Mutating a minibinder against a DUF4440 protein

The starting design is a helical minibinder of 82 residues, modelled against a DUF4440 domain-containing protein from Geodermatophilaceae. It rests its first two helices on a largely helical patch of the target.

Target sequence: MSDDVVAEVLAAEDRRYEALLGPDLPALERLFHDRLSYAHSSGVRDTKAEYLAKIENGYYDYSRLDHPVERVDVLGDTAVVVGRMDADLLVEGTPKTLDVLALAVWTRDTGEWQLLAYASTPLPASTPLPRG

Starting design: QYSPVGYLLLVIQEGTPEEAAEARELLERYSELRRRAKREGSSAYPNGRKFMERVESGDPEVTAATVLREMRAELRELEAAQ

This is the structural model for those sequences.
């Protein structure tokens, strides 16, 4: 029973990341809760409409997304996915690499698992090595 | 301010079931153009400027019918230009 629910949540996570790569805007529309709050590692917070617009117009253009999961906590109709996100993307046409702690909150209050909240914390930068 | 996808989301959220269904179909067509450009190595994507001008010009209120009509027109142009 609980393994089935965890598998459902992880499948939704996988579909979300795959949809970001496409991009697959219809899939993201269905996977994103209407009340979505998406906090980017830059400190910008987007609504569902704002984030979809940025994916739509290429402001965020993902080319690689690795999202290892460390833990899934399912509490009734809510699930918390604790993991990482390692990404290559263009932000306003500028290449960026992201390596962040990722916290995703899913809910099935509409009958299907939808992303309600996402927040990321940048991992510390590597220590620069002295030259010469 | 709304984007083209933002207007389609409003139709999905506020429109009749038939209007919402069409908005989702148009979103699929829009998304396919974007995915095709990416697969072919193009950075081109619909910018929506003509759509936004047509939807927001002249009328005091924007309706679901206007959004759907103008998105159909935009997609026909973009699909013909491939």

The binder's first helix lies against the target's Glu29, Lys48, Ala49, Leu52 and Glu56. Its second runs along the target's Leu21 to Pro26 stretch and reaches Asp61 and Tyr62 on a strand. All structures and binding effects here, however plausible, are computed predictions and have not been measured. Each mutant is built on and compared with the best design so far, called the template, and mutations are always in the binder.

The first mutant changes serine 3 to tryptophan, and predicted affinity falls. Ser3, in the loop before the first helix, hydrogen bonds to the target's Glu56. With tryptophan, the model cannot place the binder reliably, perhaps because a bulky ring is a poor substitute for that small hydroxyl.

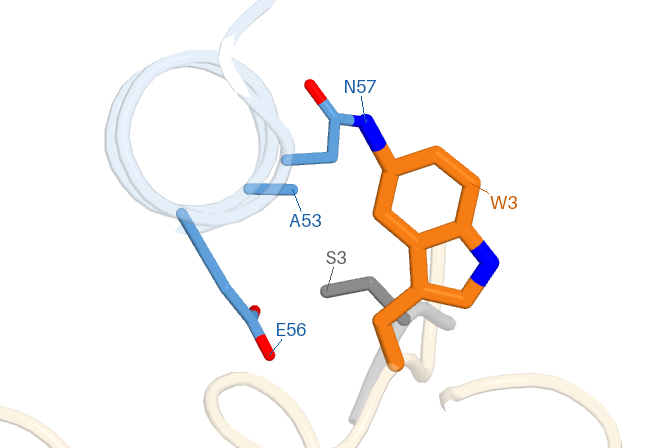
Serine 3 to tryptophan near the target's Ala53, Glu56 and Asn57, with the old side chain gray, the new one orange and target residues blue. Only one of the repeated predictions is pictured each time, with dashes for its possible hydrogen bonds; the description keeps to bonds found in a majority of the models.

Changing glutamate 74 to phenylalanine gives a better predicted binder. The position is in the fourth helix, and neither side chain keeps steady contact with the target, so the contacts do not explain the gain. Phe74 joins the template.

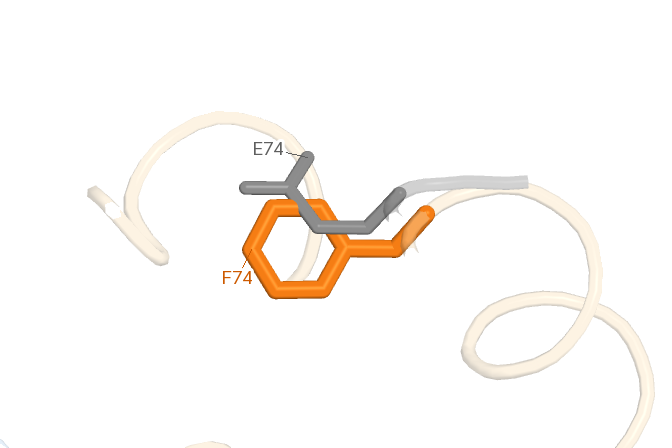
Glutamate 74 to phenylalanine, with no target residue close enough to draw.

With leucine 9 to phenylalanine, predicted affinity falls sharply. Leu9, on the first helix, nestles against the target's Glu29, Lys48 and Ala49. The mutant has no dependable bound arrangement, suggesting that greasiness is not enough and the rigid ring fits badly.

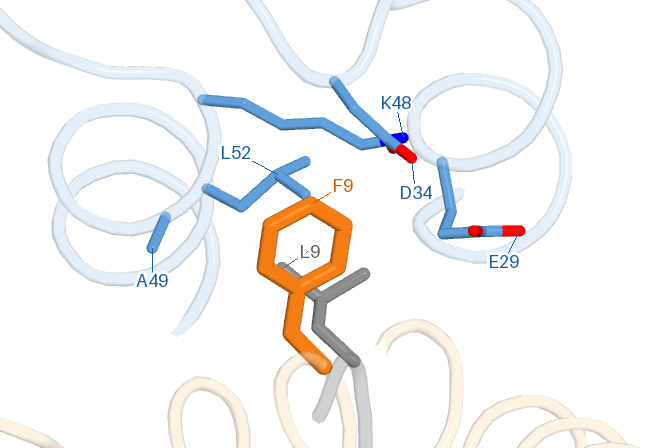
Leucine 9 to phenylalanine among the target's Glu29, Lys48, Ala49 and Leu52.

Proline 4 to arginine makes a much poorer predicted binder. Pro4 begins the first helix and leans on the target's Glu56. Arginine could in principle pair with that acid, yet the docking becomes uncertain. Proline's rigidity may help set up the helix.

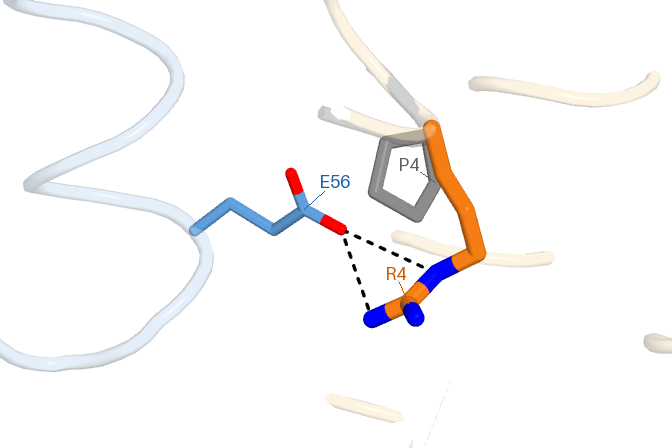
Proline 4 to arginine beside the target's Glu56.

The next mutant pairs valine 5 to alanine with leucine 9 to lysine, and predicted affinity drops steeply. In the template's first helix, Val5 touches the target's Glu56 and bonds to it through the backbone, while Leu9 meets Glu29, Lys48 and Ala49. No convincing complex emerges. Alanine offers less surface and lysine could bring positive charge near the target's Lys48, so either might be responsible.

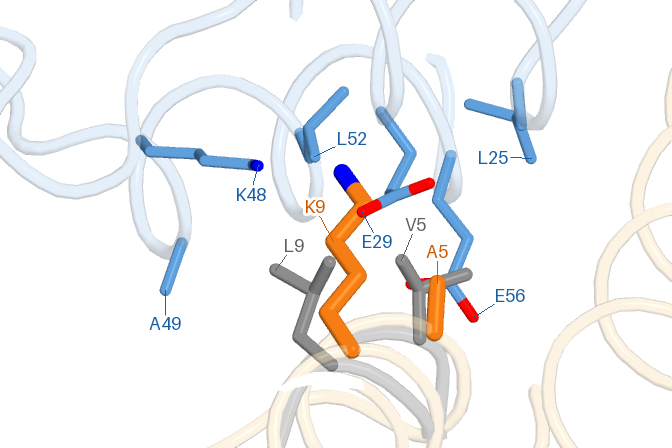
Valine 5 to alanine and leucine 9 to lysine, laid onto the template's pose near the target's Glu29, Lys48, Leu52 and Glu56.

Predicted affinity falls a long way with arginine 24 to phenylalanine. From the second helix, Arg24 forms a salt bridge with the target's Glu29. An uncharged ring cannot do that, which may be why the binder no longer finds a clear position.

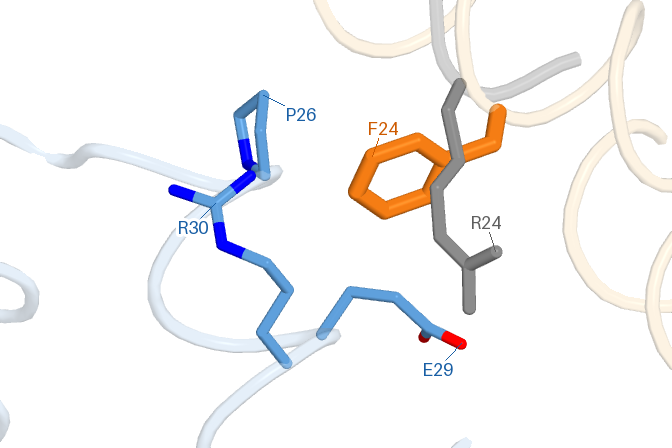
Arginine 24 to phenylalanine near the target's Pro26, Glu29 and Arg30.

Combining glutamate 28 to lysine with arginine 35 to asparagine leaves predicted affinity about the same. Both sit on the second helix. Lys28 still touches the target's Pro26 and removes a like-charge pairing with Asp24. Asn35 keeps arginine's hydrogen bond to the backbone of the target's Pro23, but gives up the salt bridge to Asp24 and the packing on Gly22 and Pro23. Nearby backbone bonds from the binder's Ser31 and Lys38 also go. Gains and losses may cancel, and the template stays as it is.

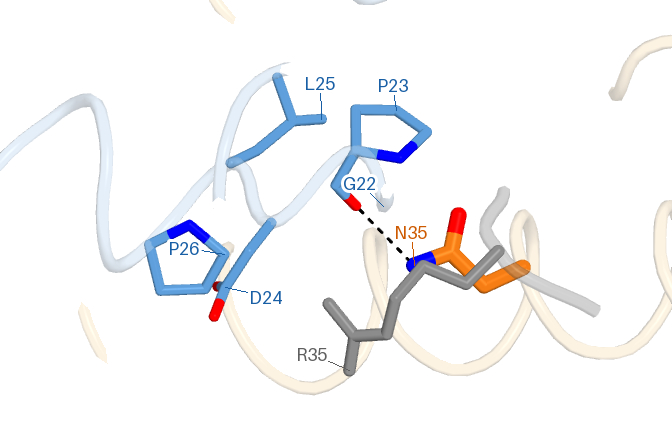
Arginine 35 to asparagine beside the target's Gly22, Pro23 and Asp24.

Glutamine 13 to histidine yields a far poorer predicted binder. In the template, Gln13 on the first helix touches and hydrogen bonds to the target's Asp34. Histidine only grazes it, and the binder's Leu9 loses contact with the target's Lys48. The ring may unsettle neighbouring packing, though these changes seem modest for so large a drop.

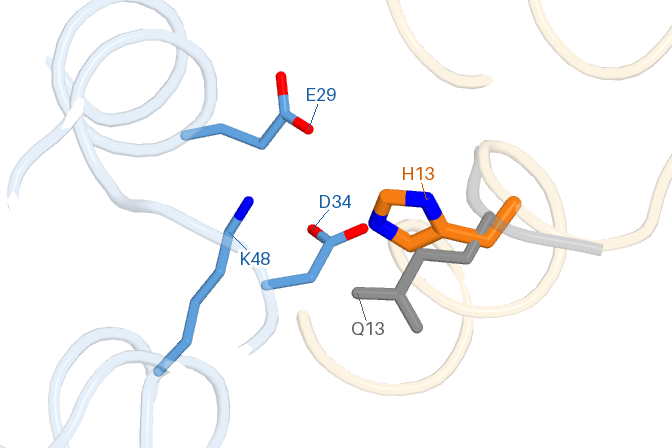
Glutamine 13 to histidine near the target's Glu29, Asp34 and Lys48.

When glutamine 13 to arginine comes with glutamate 28 to valine, predicted affinity rises. Arg13 also gives up the hydrogen bond and hardly reaches the target's Asp34, so that bond looks dispensable. Val28 keeps the contact with the target's Pro26 without placing a negative charge near Asp24. Both changes plausibly suit an acidic surface, but neither can take the credit alone. Both enter the template.

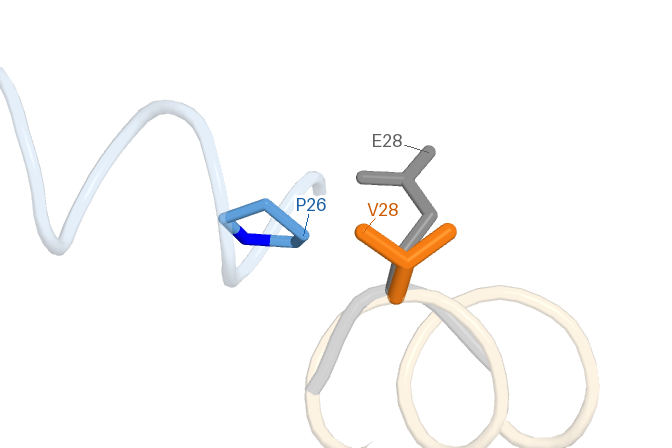
Glutamate 28 to valine against the target's Pro26.

Lysine 38 to glutamate lowers predicted affinity greatly. Lys38, far along the second helix, forms a salt bridge with the target's Asp61 and hydrogen bonds to the backbone of Leu21 and Tyr62. The mutant's placement is unreliable, probably because glutamate repels Asp61 and cannot donate those bonds.

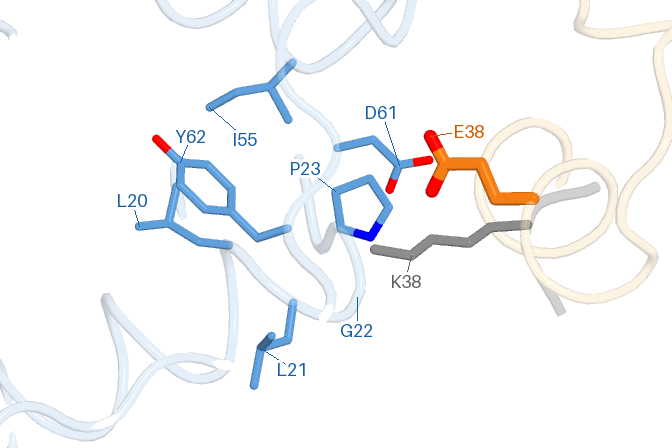
Lysine 38 to glutamate, laid onto the template's pose near the target's Leu21, Asp61 and Tyr62.

Valine 5 to leucine together with leucine 27 to serine produces a much poorer predicted binder. Val5 normally meets the target's Glu56, and Leu27, on the second helix, covers Leu25, Pro26 and Glu29. The model settles on no firm arrangement. Small, polar serine may leave that patch bare, or the larger leucine may crowd position 5.

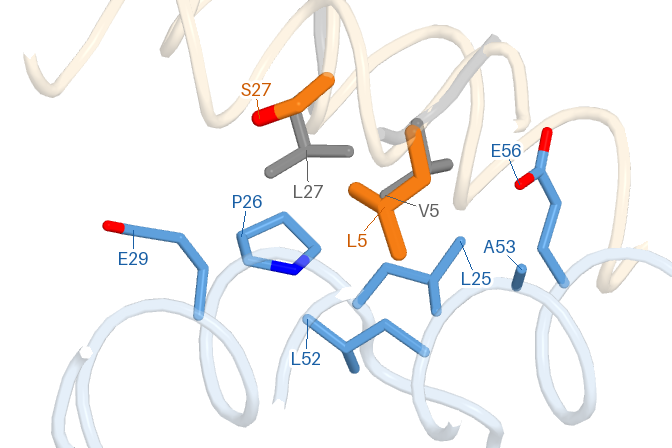
Valine 5 to leucine and leucine 27 to serine, laid onto the template's pose near the target's Leu25, Pro26, Glu29 and Glu56.

For serine 31 to threonine, the fall in predicted affinity is large. Ser31, midway along the second helix, tucks against the target's Leu25 and Pro26 and hydrogen bonds to the Leu25 backbone. Threonine keeps the hydroxyl, yet the complex becomes doubtful, suggesting there is no room for an extra methyl group.

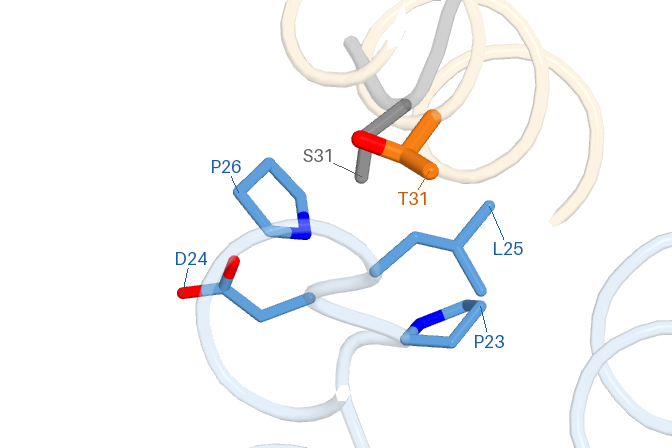
Serine 31 to threonine, laid onto the template's pose beside the target's Pro23, Leu25 and Pro26.

A mutant with serine 3 to arginine and arginine 34 to lysine is a poorer predicted binder. Arg3 still touches the target's Ala53 but loses serine's hydrogen bond to Glu56. On the second helix, Lys34 touches the target's Glu56 and keeps a bond to its backbone, while losing arginine's Pro23 contact and Ile55 backbone bond. The binder's Arg24 also ends up near the target's like-charged Arg30. The cost cannot be assigned to one mutation.

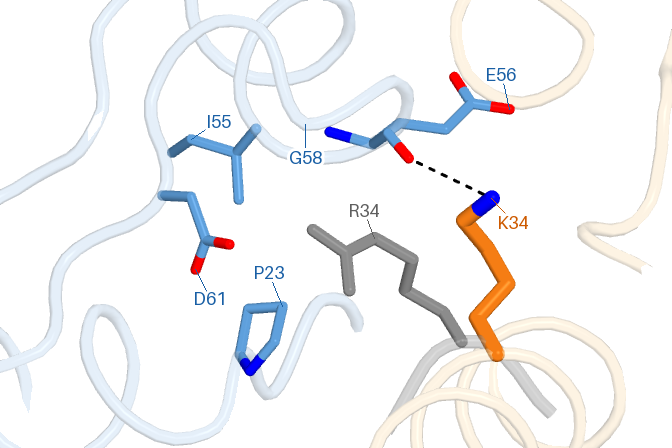
Arginine 34 to lysine near the target's Pro23, Ile55 and Glu56.

Arginine 24 to glutamine sends predicted affinity far down. Glutamine is polar but neutral, so it cannot keep the salt bridge to the target's Glu29, and the binder's position is again unresolved. Alongside the phenylalanine result, this suggests that the positive charge matters.

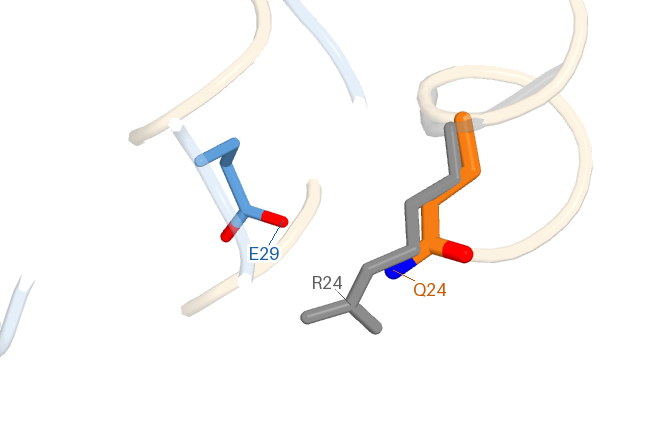
Arginine 24 to glutamine beside the target's Glu29.

With valine 5 to threonine and valine 28 to glutamate, the design is a far poorer predicted binder. Thr5 keeps valine's contacts with the target's Glu56 and even adds a hydrogen bond. Glu28 still touches the target's Pro26 but restores the like charge near Asp24, and the binder's Arg34 loses its bond to the target's Ile55 backbone. Repulsion is a plausible cause, though a polar group at position 5 could also hurt.

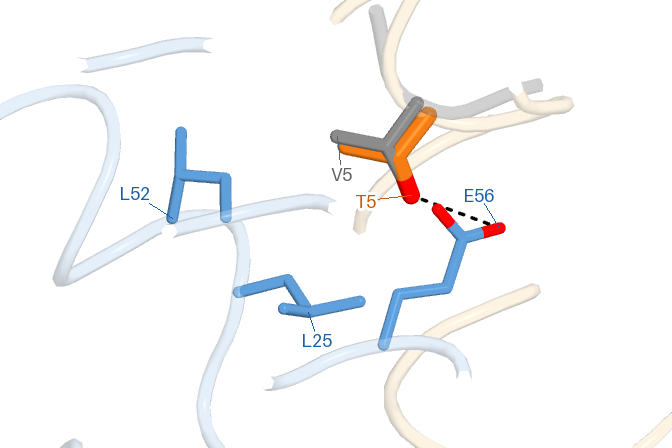
Valine 5 to threonine near the target's Leu25, Leu52 and Glu56.

Predicted affinity falls heavily with arginine 13 to aspartate. Where arginine only brushes the target's Asp34, aspartate sets one negative charge near another, and the binder's Arg34 again loses its bond to the target's Ile55. Repulsion probably makes even this marginal position costly.

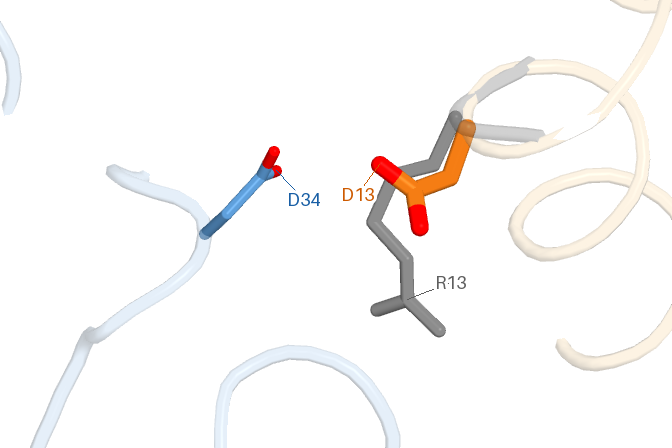
Arginine 13 to aspartate beside the target's Asp34.

Tyrosine 30 to lysine plus lysine 38 to arginine gives a much poorer predicted binder. Tyr30, on the second helix, lies against the target's Glu56 and hydrogen bonds to it, while Lys38 ties together Leu21, Asp61 and Tyr62. The mutant cannot be docked with confidence. Losing the ring may matter, or arginine's broader tip may not fit despite its matching charge.

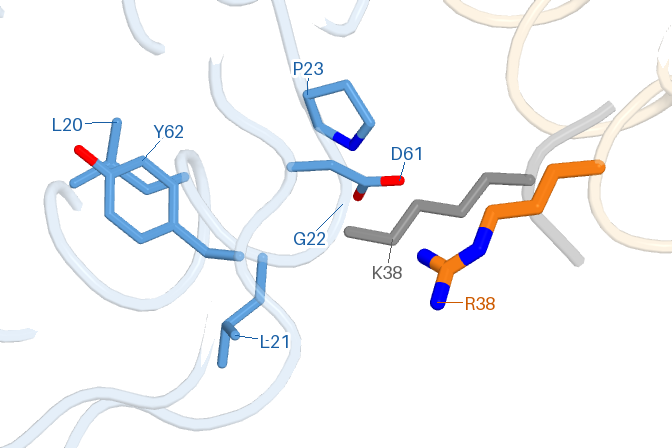
Lysine 38 to arginine, laid onto the template's pose near the target's Leu21, Asp61 and Tyr62.

After leucine 27 to methionine, predicted affinity falls. Methionine touches the same target residues, Leu25, Pro26 and Glu29, while the binder's Arg24 comes close to the target's Arg30. The contacts say little here, but branched leucine may fit more snugly than a flexible chain.

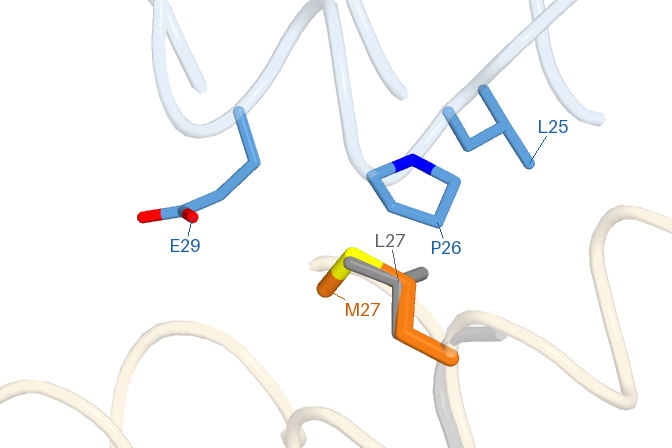
Leucine 27 to methionine against the target's Leu25, Pro26 and Glu29.

Arginine 34 to isoleucine makes a far better predicted binder. Arg34 touches the target's Pro23 and hydrogen bonds to the backbone of Ile55 and Glu56. Isoleucine gives up both bonds and rests against Pro23 and Glu56. A compact nonpolar group may suit this space better than a long charged one, which is costly to strip of water. Ile34 joins the template.

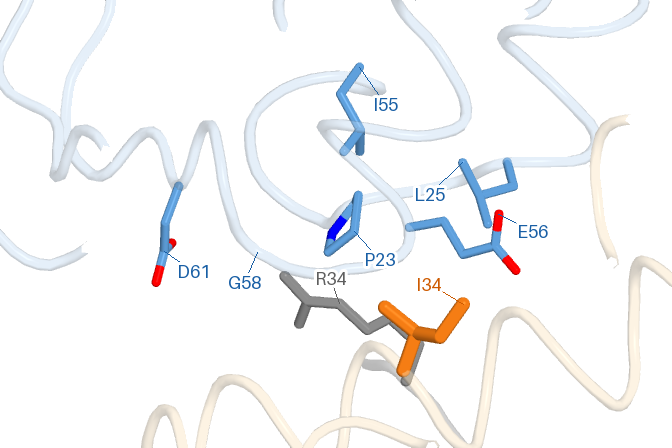
Arginine 34 to isoleucine among the target's Pro23, Leu25, Ile55 and Glu56.

That mutant is the best overall, carrying Arg13, Val28, Ile34 and Phe74. Its interface is modelled with confidence, and its predicted affinity is far above the starting design's.

Final design: QYSPVGYLLLVIREGTPEEAAEARELLVRYSELIRRAKREGSSAYPNGRKFMERVESGDPEVTAATVLREMRAFLRELEAAQ

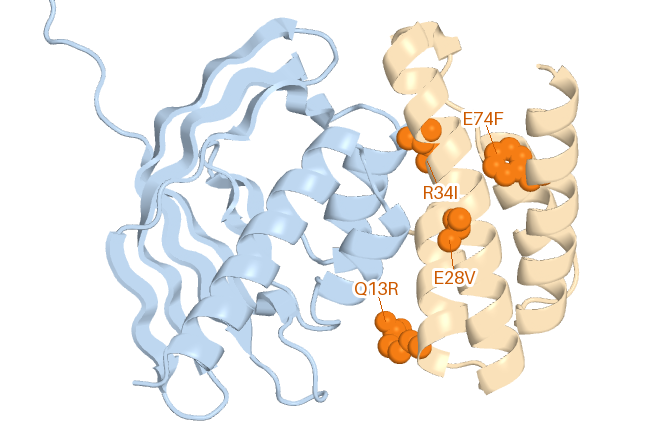
The final complex, with the target pale blue, the binder pale orange and side chains that differ from the start as orange spheres.

For this target, the predictions favor closely fitting nonpolar side chains at binder positions 9, 27 and 34: leucine, leucine and isoleucine. They also favor two positive anchors, Arg24 for the target's Glu29 and Lys38 for its Asp61 and nearby backbone. Serine is preferred at 31, against the target's Leu25 and Pro26. Around the target's Glu56, they support keeping the binder's Ser3 and Pro4, and probably Val5 and Tyr30, which were only changed in pairs. Arg13 and Val28 are favored together, while Phe74 helps for reasons the interface does not reveal.

The predictions argue against acids at binder positions 13, 38 and probably 28, which face the target's Asp34, Asp61 and Asp24. They also disfavor histidine at 13, a neutral residue at 24 and extra bulk at 3, 9 or 31.